The binder covers a patch of its target made of one face of a helix, the loops at either end of it, and the edges of nearby strands. The target is bis(5'-nucleosyl)-tetraphosphatase (asymmetrical) from a Planctomycetota bacterium, and the starting design is a 90-residue minibinder that meets it with its second and third helices.

Target sequence: MSASLQFTPPPLPSLSESKISAAGLLLRRWHGGTDGHWRWLLVQNRKRGEWGFPKGHQDPGESLRETALRECAEETGIALLSIHEPPFELVYALPSGKAKQVAYFPARTSQERVVLSREHQAFAWLPRRDVRKRLIHDTLQKLFLAHVRSLE

Starting binder: DKKRRLPIFIAKFERFLKKAQNKIKKSGGSGGSRAAKLLKILKFALKMLKEAFKELDKSGSREEVNEIFDDAKSSIEDYVERLMSVLSKQ

Co-folded model of the target and the binder:
Amino acid sequence: MSASLQFTPPPLPSLSESKISAAGLLLRRWHGGTDGHWRWLLVQNRKRGEWGFPKGHQDPGESLRETALRECAEETGIALLSIHEPPFELVYALPSGKAKQVAYFPARTSQERVVLSREHQAFAWLPRRDVRKRLIHDTLQKLFLAHVRSLE
Amino acid sequence: DKKRRLPIFIAKFERFLKKAQNKIKKSGGSGGSRAAKLLKILKFALKMLKEAFKELDKSGSREEVNEIFDDAKSSIEDYVERLMSVLSKQ
Repeated sequence: MSASLQFTPPPLPSLSESKISAAGLLLRRWHGGTDGHWRWLLVQNRKRGEWGFPKGHQDPGESLRETALRECAEETGIALLSIHEPPFELVYALPSGKAKQVAYFPARTSQERVVLSREHQAFAWLPRRDVRKRLIHDTLQKLFLAHVRSLE
Repeated sequence: DKKRRLPIFIAKFERFLKKAQNKIKKSGGSGGSRAAKLLKILKFALKMLKEAFKELDKSGSREEVNEIFDDAKSSIEDYVERLMSVLSKQ
């Protein structure tokens, strides 16, 4: 079984230096009881104002799965969740010319309350269509859509 | 019944964390750094679980209790397994 799903072409010819250095969660929660729908948690970065999924850099000795869980707990206060595999991967170029990869794990929670870290200024639980509108990067939109298709 | 099982799970989890805390305190060093981070996350998870159970014990449906229990079991067991691996090695 593949350890990850890839849908973005490598950004640079030096891809032998490419490695996964961050991880996050495609964290969803069911809203509205029997006739409800899934909503995903997005957070807004305070410095850049961009919306995205909870994520962060891998600490020494962590697995990517550990990183995703830790960063979500630290950034949002959500620590009670079910995390699934395989992750989806997003690859992009850094200003240095090196490739960076982020592994996004599908996850589900019943925990609604969010306590943001100071790195973020806002959060939202958004249904599928609003997630797409809120995400400004095409590659992240495509990754999210792949995740949604895998749920069907 | 998961409503009856959740307090038992919380008690066992809390006891495990106390033992892990003591073991980290005795060992010290770099392995303790990773173990300390895992322990911090687990303590936070325990706090959230206790708070969720308190709210659900008063007014929660059986389905809500089951969801909390399943999520807690999933994430906590993953971190506990990892912590035990770090602490038991060599």

Every structure and outcome here is computed, and none has been tested by experiment. Each candidate makes one replacement in the working design, the best binder so far, and is compared with it.

Suppose Y to Q at position 79 were introduced into the binder's third helix. What would happen to its binding?

Prediction: Probably little change at all. Y79 rests against target L69 and hydrogen-bonds to the backbone of target R70. Glutamine loses that bond but still reaches L69, so the aromatic ring seems dispensable at this stage. The working design keeps Y79.

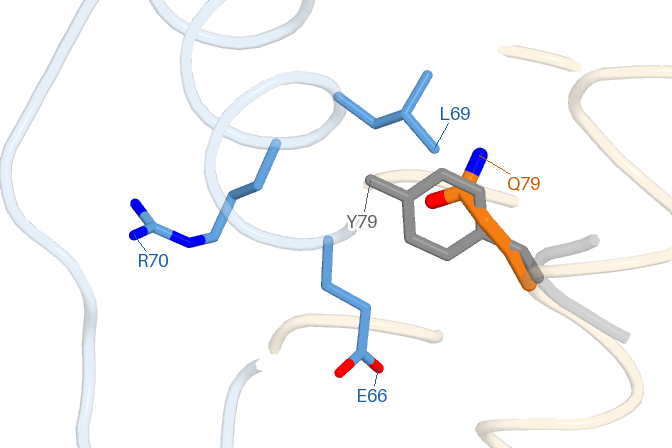
Y to Q at position 79 beside target E66, L69 and R70, with the old side chain gray, the new one orange and target residues blue. Throughout, dashed lines are the polar contacts of just the one model drawn; only those that persist from model to model count as bonds in the text.

Is R to V at position 34, in the second helix, predicted to strengthen or weaken binding?

Prediction: It is expected to weaken it. R34 forms a salt bridge with target E66, lies against target G61 and hydrogen-bonds to its backbone. Short, uncharged valine can supply neither polar interaction, which may explain why the candidate has no reliable modelled position on the target. R34 stays.

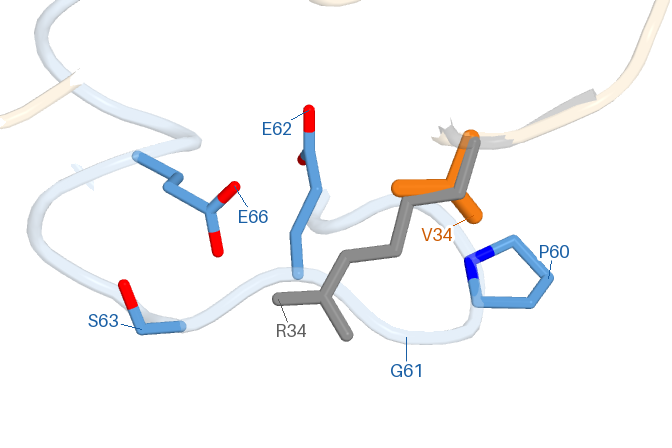
R to V at position 34, overlaid on the earlier design's pose, near target P60, G61, E62 and E66.

Where does S to D at position 75, in the third helix, land relative to the working design?

Prediction: Far below it. S75 nestles against target L81, with hydrogen bonds to the backbone of target A79 and L81. With aspartate, the binder's placement becomes uncertain. A likely reason is that the larger, charged group fits poorly so near the target's main chain and cannot donate a hydrogen bond as serine does. The replacement is dropped.

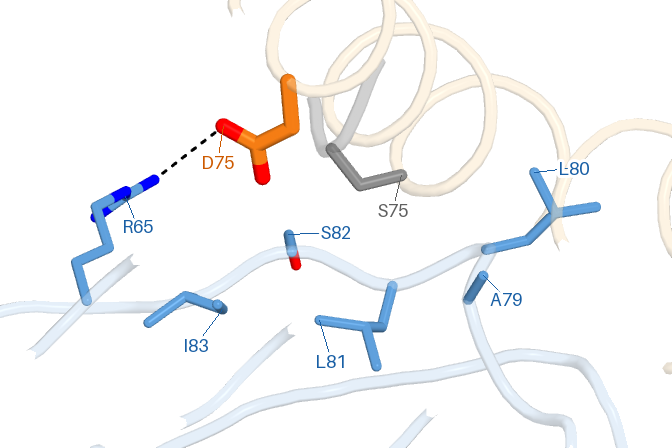
S to D at position 75, with target A79, L80, L81 and S82.

Tighter or looser binding after S to H at position 75?

Prediction: Much looser. Again no dependable arrangement of the complex emerges. Histidine can donate a hydrogen bond, but its ring needs far more room than serine takes beside target A79 and L81. Since two chemically different, larger residues both fare badly, space is probably the constraint. S75 is retained.

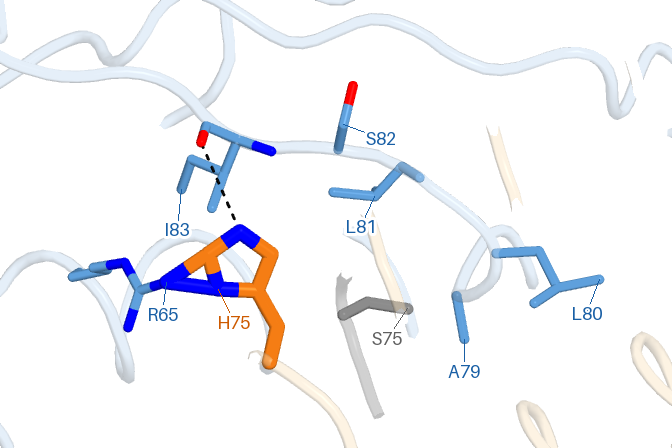
S to H at position 75, with target A79, L80, L81 and S82.

Suppose D to N at position 71, one helical turn earlier, were introduced. What would happen to binding?

Prediction: It would probably weaken sharply. D71 touches target L80 and L81 and hydrogen-bonds to target S82 and S110, including the S110 backbone. Asparagine has nearly the same shape, yet leaves the docking in doubt. It removes the charge and turns one acceptor oxygen into a donor group, suggesting that the site depends on the carboxylate itself. D71 stays.

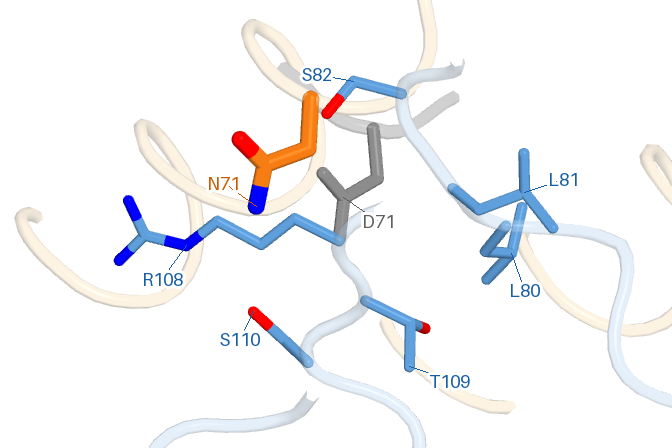
D to N at position 71, with target L81, S82, R108 and S110.

Is D to L at position 71 predicted to strengthen or weaken binding?

Prediction: It is expected to weaken it. Leucine might seem a natural partner for target L80 and L81, but its side chain cannot hydrogen-bond to S82 or S110, and the candidate cannot be placed with confidence. Hydrophobic contact apparently does not replace the polar network, so aspartate remains.

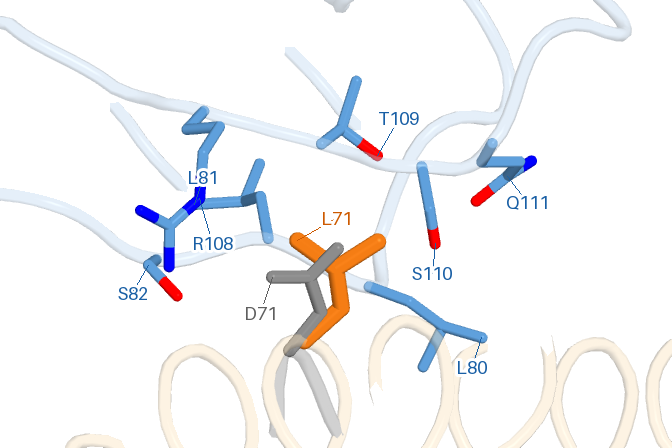
D to L at position 71, overlaid on the earlier design's pose, among target L80, L81, S82 and S110.

Where does L to M at position 49, in the second helix, land relative to the working design?

Prediction: Below it. L49 sits against target L80, one leucine on another. Methionine is also hydrophobic, but longer, unbranched and more flexible, and with it the modelled binding mode is unclear. The shape of leucine may matter here, though no new contacts are available to confirm that. L49 is kept.

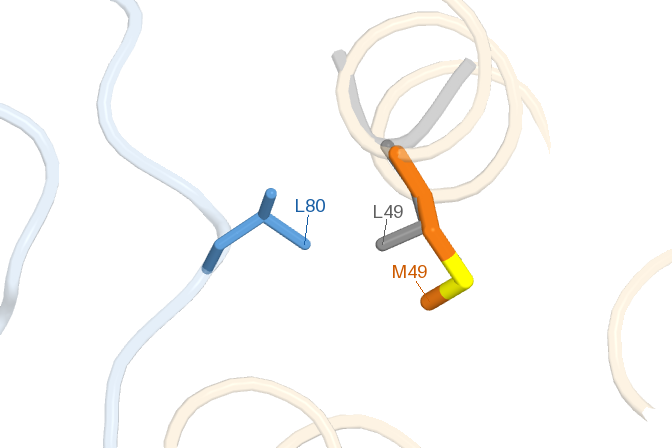
L to M at position 49, next to target L80.

Tighter or looser binding after D to Q at position 78, in the third helix?

Prediction: Neither, really. D78 makes a salt bridge with target R65, whereas glutamine hydrogen-bonds to R65 and leans on both it and target L69. Elsewhere, binder R34 loses its salt bridge to E66 but bonds to the P60 backbone, while binder I68 and S74 gain contacts with target S110 and I83, respectively. The exchanges seem to balance, and the working design is unchanged.

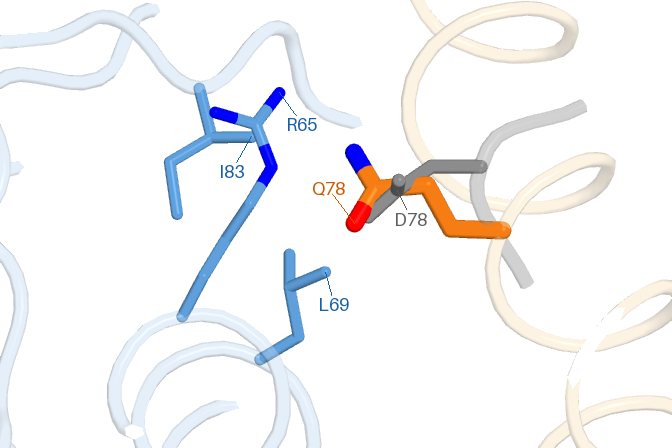
D to Q at position 78, with target R65, L69 and I83.

Suppose S to E at position 30, in the second helix, were introduced. What would happen to binding?

Prediction: It would likely improve. Neither serine nor glutamate touches the target consistently. Binder R82 gains a hydrogen bond to the backbone of target G61, while binder R34 loses its own bond there and its salt bridge to E66. Binder K37 also comes near the like-charged target R70. These shifts do not readily explain the gain, although glutamate may act indirectly by favoring the helix. E30 joins the working design.

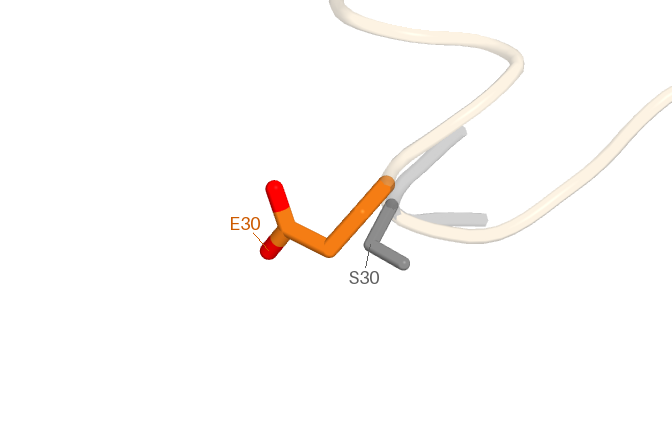
S to E at position 30, with no target residue close enough to be drawn.

Is D to Q at position 71 predicted to strengthen or weaken binding?

Prediction: It is expected to weaken it. In the updated working design, D71 forms a salt bridge with target R108 as well as hydrogen bonds to S82 and the S110 backbone. Glutamine loses all of these and merely rests on target L80, L81 and T109. Binder K37 no longer sits near R70, but the candidate still falls short. Asparagine, leucine and glutamine all lack the negative charge, which is plausibly what this position needs. D71 is retained.

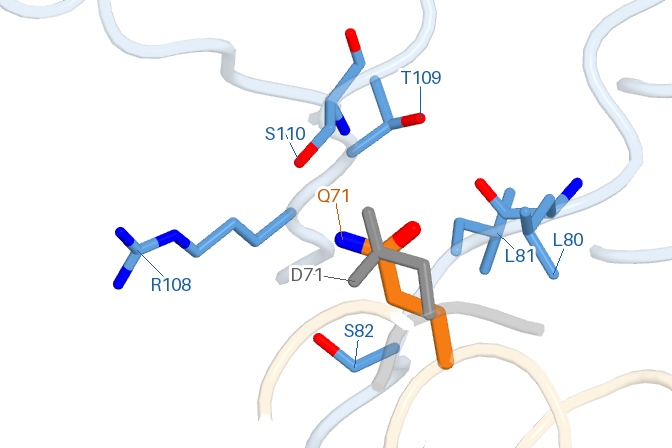
D to Q at position 71, with target L80, L81, S82, R108, T109 and S110.

Where does K to R at position 37, in the second helix, land relative to the working design?

Prediction: On par. Both residues form a salt bridge with target D59. Arginine avoids lysine's close approach to target R70, and a separate salt bridge appears between binder E51 and target R113, without a net benefit. Either positive side chain seems adequate, and K37 stays.

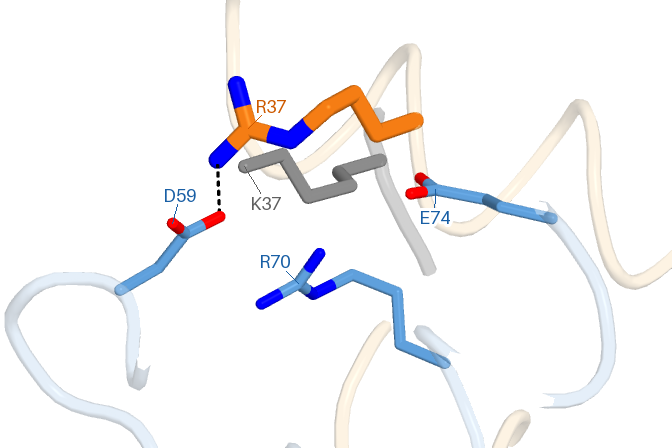
K to R at position 37, with target D59, R70 and E74.

Tighter or looser binding after L to W at position 38, in the second helix?

Prediction: Much tighter. L38 makes no lasting contact with the target, but tryptophan reaches target E66 and R70 and packs against both. Its broad ring system probably covers the carbon-rich stretches of these charged side chains, surface that leucine leaves unused. Binder I68 also gains contact with target L80, and binder Y79 hydrogen-bonds to the backbone of target A79. W38 is carried forward alongside E30.

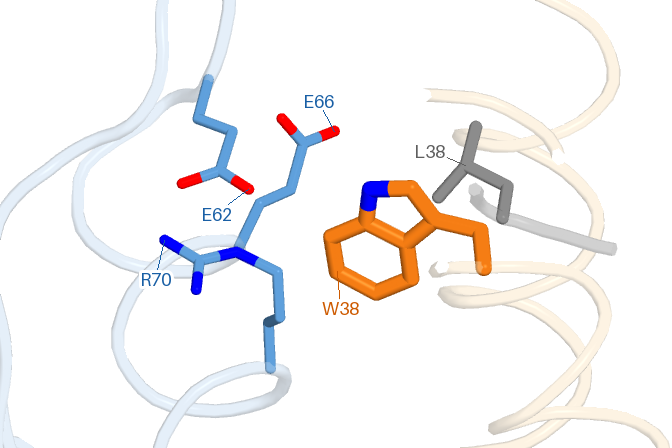
L to W at position 38, with target E62, E66 and R70.

Suppose K to R at position 37 were introduced now, next to W38. What would happen to binding?

Prediction: Probably little change at all. Arginine preserves the salt bridge to target D59, adds another to target E74 and lies against target R70. Like lysine, however, it holds a positive charge near R70, which may offset the additions. An extra salt bridge need not mean a better design, and K37 remains.

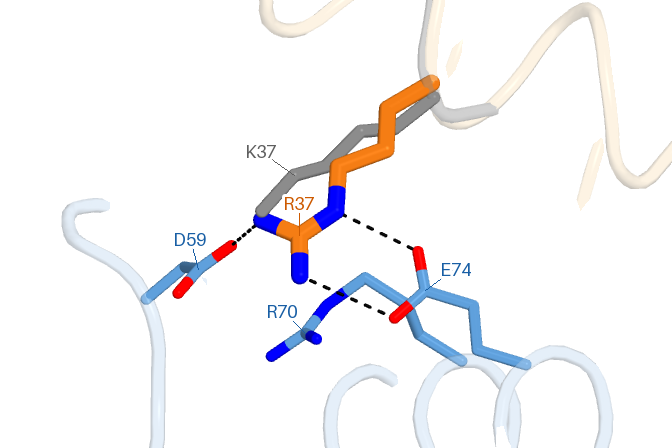
K to R at position 37 in the W38 design, with target D59, R70 and E74.

Is V to L at position 86, in the third helix, predicted to strengthen or weaken binding?

Prediction: Neither; expected binding stays about the same. Valine and leucine both lack a persistent contact with the target, so this modest enlargement probably has little to act on. The working design keeps V86.

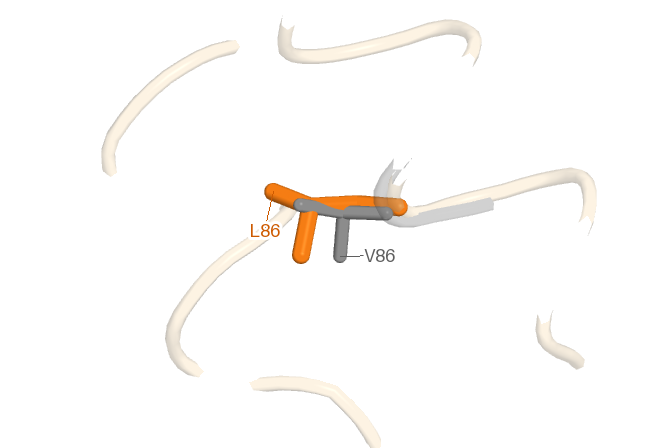
V to L at position 86, with no target residue close enough to be drawn.

Where does D to I at position 78 land relative to the working design?

Prediction: On par. D78 now touches target L69 in addition to its salt bridge with R65. Isoleucine gives up the charge pairing and packs against both. Binder A45 gains contact with target A79 and binder S74 bonds to the I83 backbone, while binder I68 leaves L80. As with glutamine, packing appears able to stand in for the salt bridge. D78 stays.

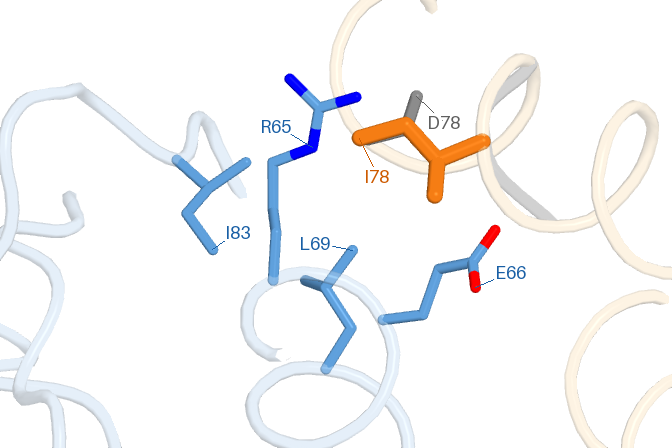
D to I at position 78, with target R65, E66, L69 and I83.

Tighter or looser binding after W to Y at position 38?

Prediction: Much looser. Tyrosine hydrogen-bonds to target E62 but loses tryptophan's packing on E66 and R70. Binder Y79 switches its backbone partner from target A79 to L69, and binder D71 gains a bond to S110. The new hydrogen bonds apparently cannot make up for the lost coverage, suggesting that a single aromatic ring is not enough. W38 is kept.

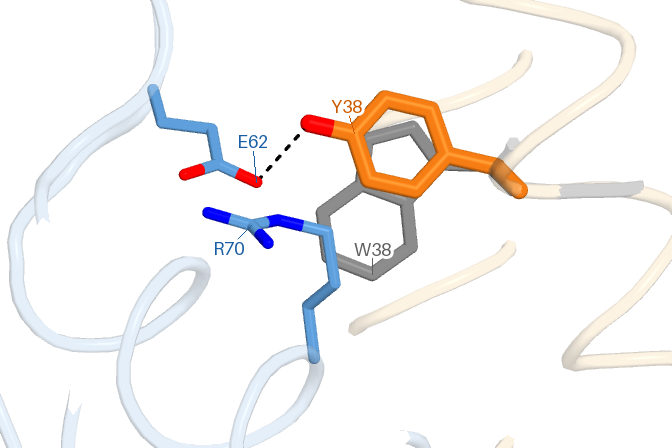
W to Y at position 38, with the old binder overlaid on the new pose, near target E62 and R70.

The best design overall carries two replacements, S to E at position 30 and L to W at position 38. It is predicted to bind far better than the starting design, and its interface is modelled with confidence.

Final binder: DKKRRLPIFIAKFERFLKKAQNKIKKSGGEGGSRAAKWLKILKFALKMLKEAFKELDKSGSREEVNEIFDDAKSSIEDYVERLMSVLSKQ

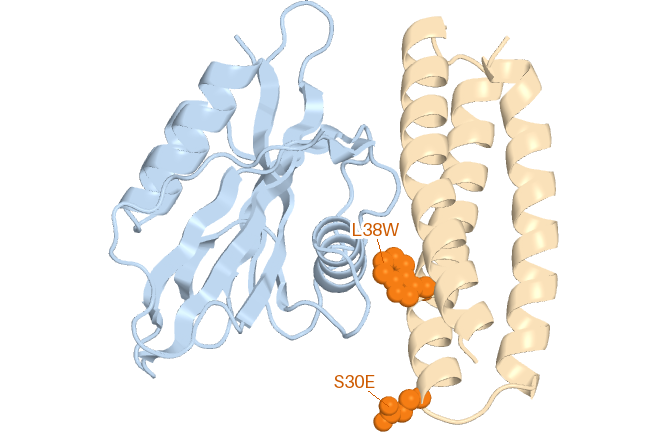
The whole final complex, with the target pale blue, the binder pale orange and the side chains that differ from the start as orange spheres.

For this target, the predictions favor a binder with three main anchors: tryptophan at position 38 across target E66 and R70, aspartate at 71 bonding to target S82, R108 and S110, and a small serine at 75 against the backbone of target A79 and L81. They also favor leucine at 49 on target L80 and glutamate at 30, though the latter's benefit is unexplained. Binder I41, F44, I68 and I76 add hydrophobic packing, and R82 pairs with target E66, but none of these is tested by replacement.

Other positions look more forgiving. Lysine or arginine serves at 37 opposite target D59, position 78 accepts aspartate, glutamine or isoleucine, and glutamine at 79 and leucine at 86 make little difference where tried. The predictions argue against a neutral residue at 71, a larger one at 75, methionine at 49 and anything smaller than tryptophan at 38, judging by leucine and tyrosine. Valine at 34 is also disfavored in the starting design, although R34 is no longer among the final interface contacts.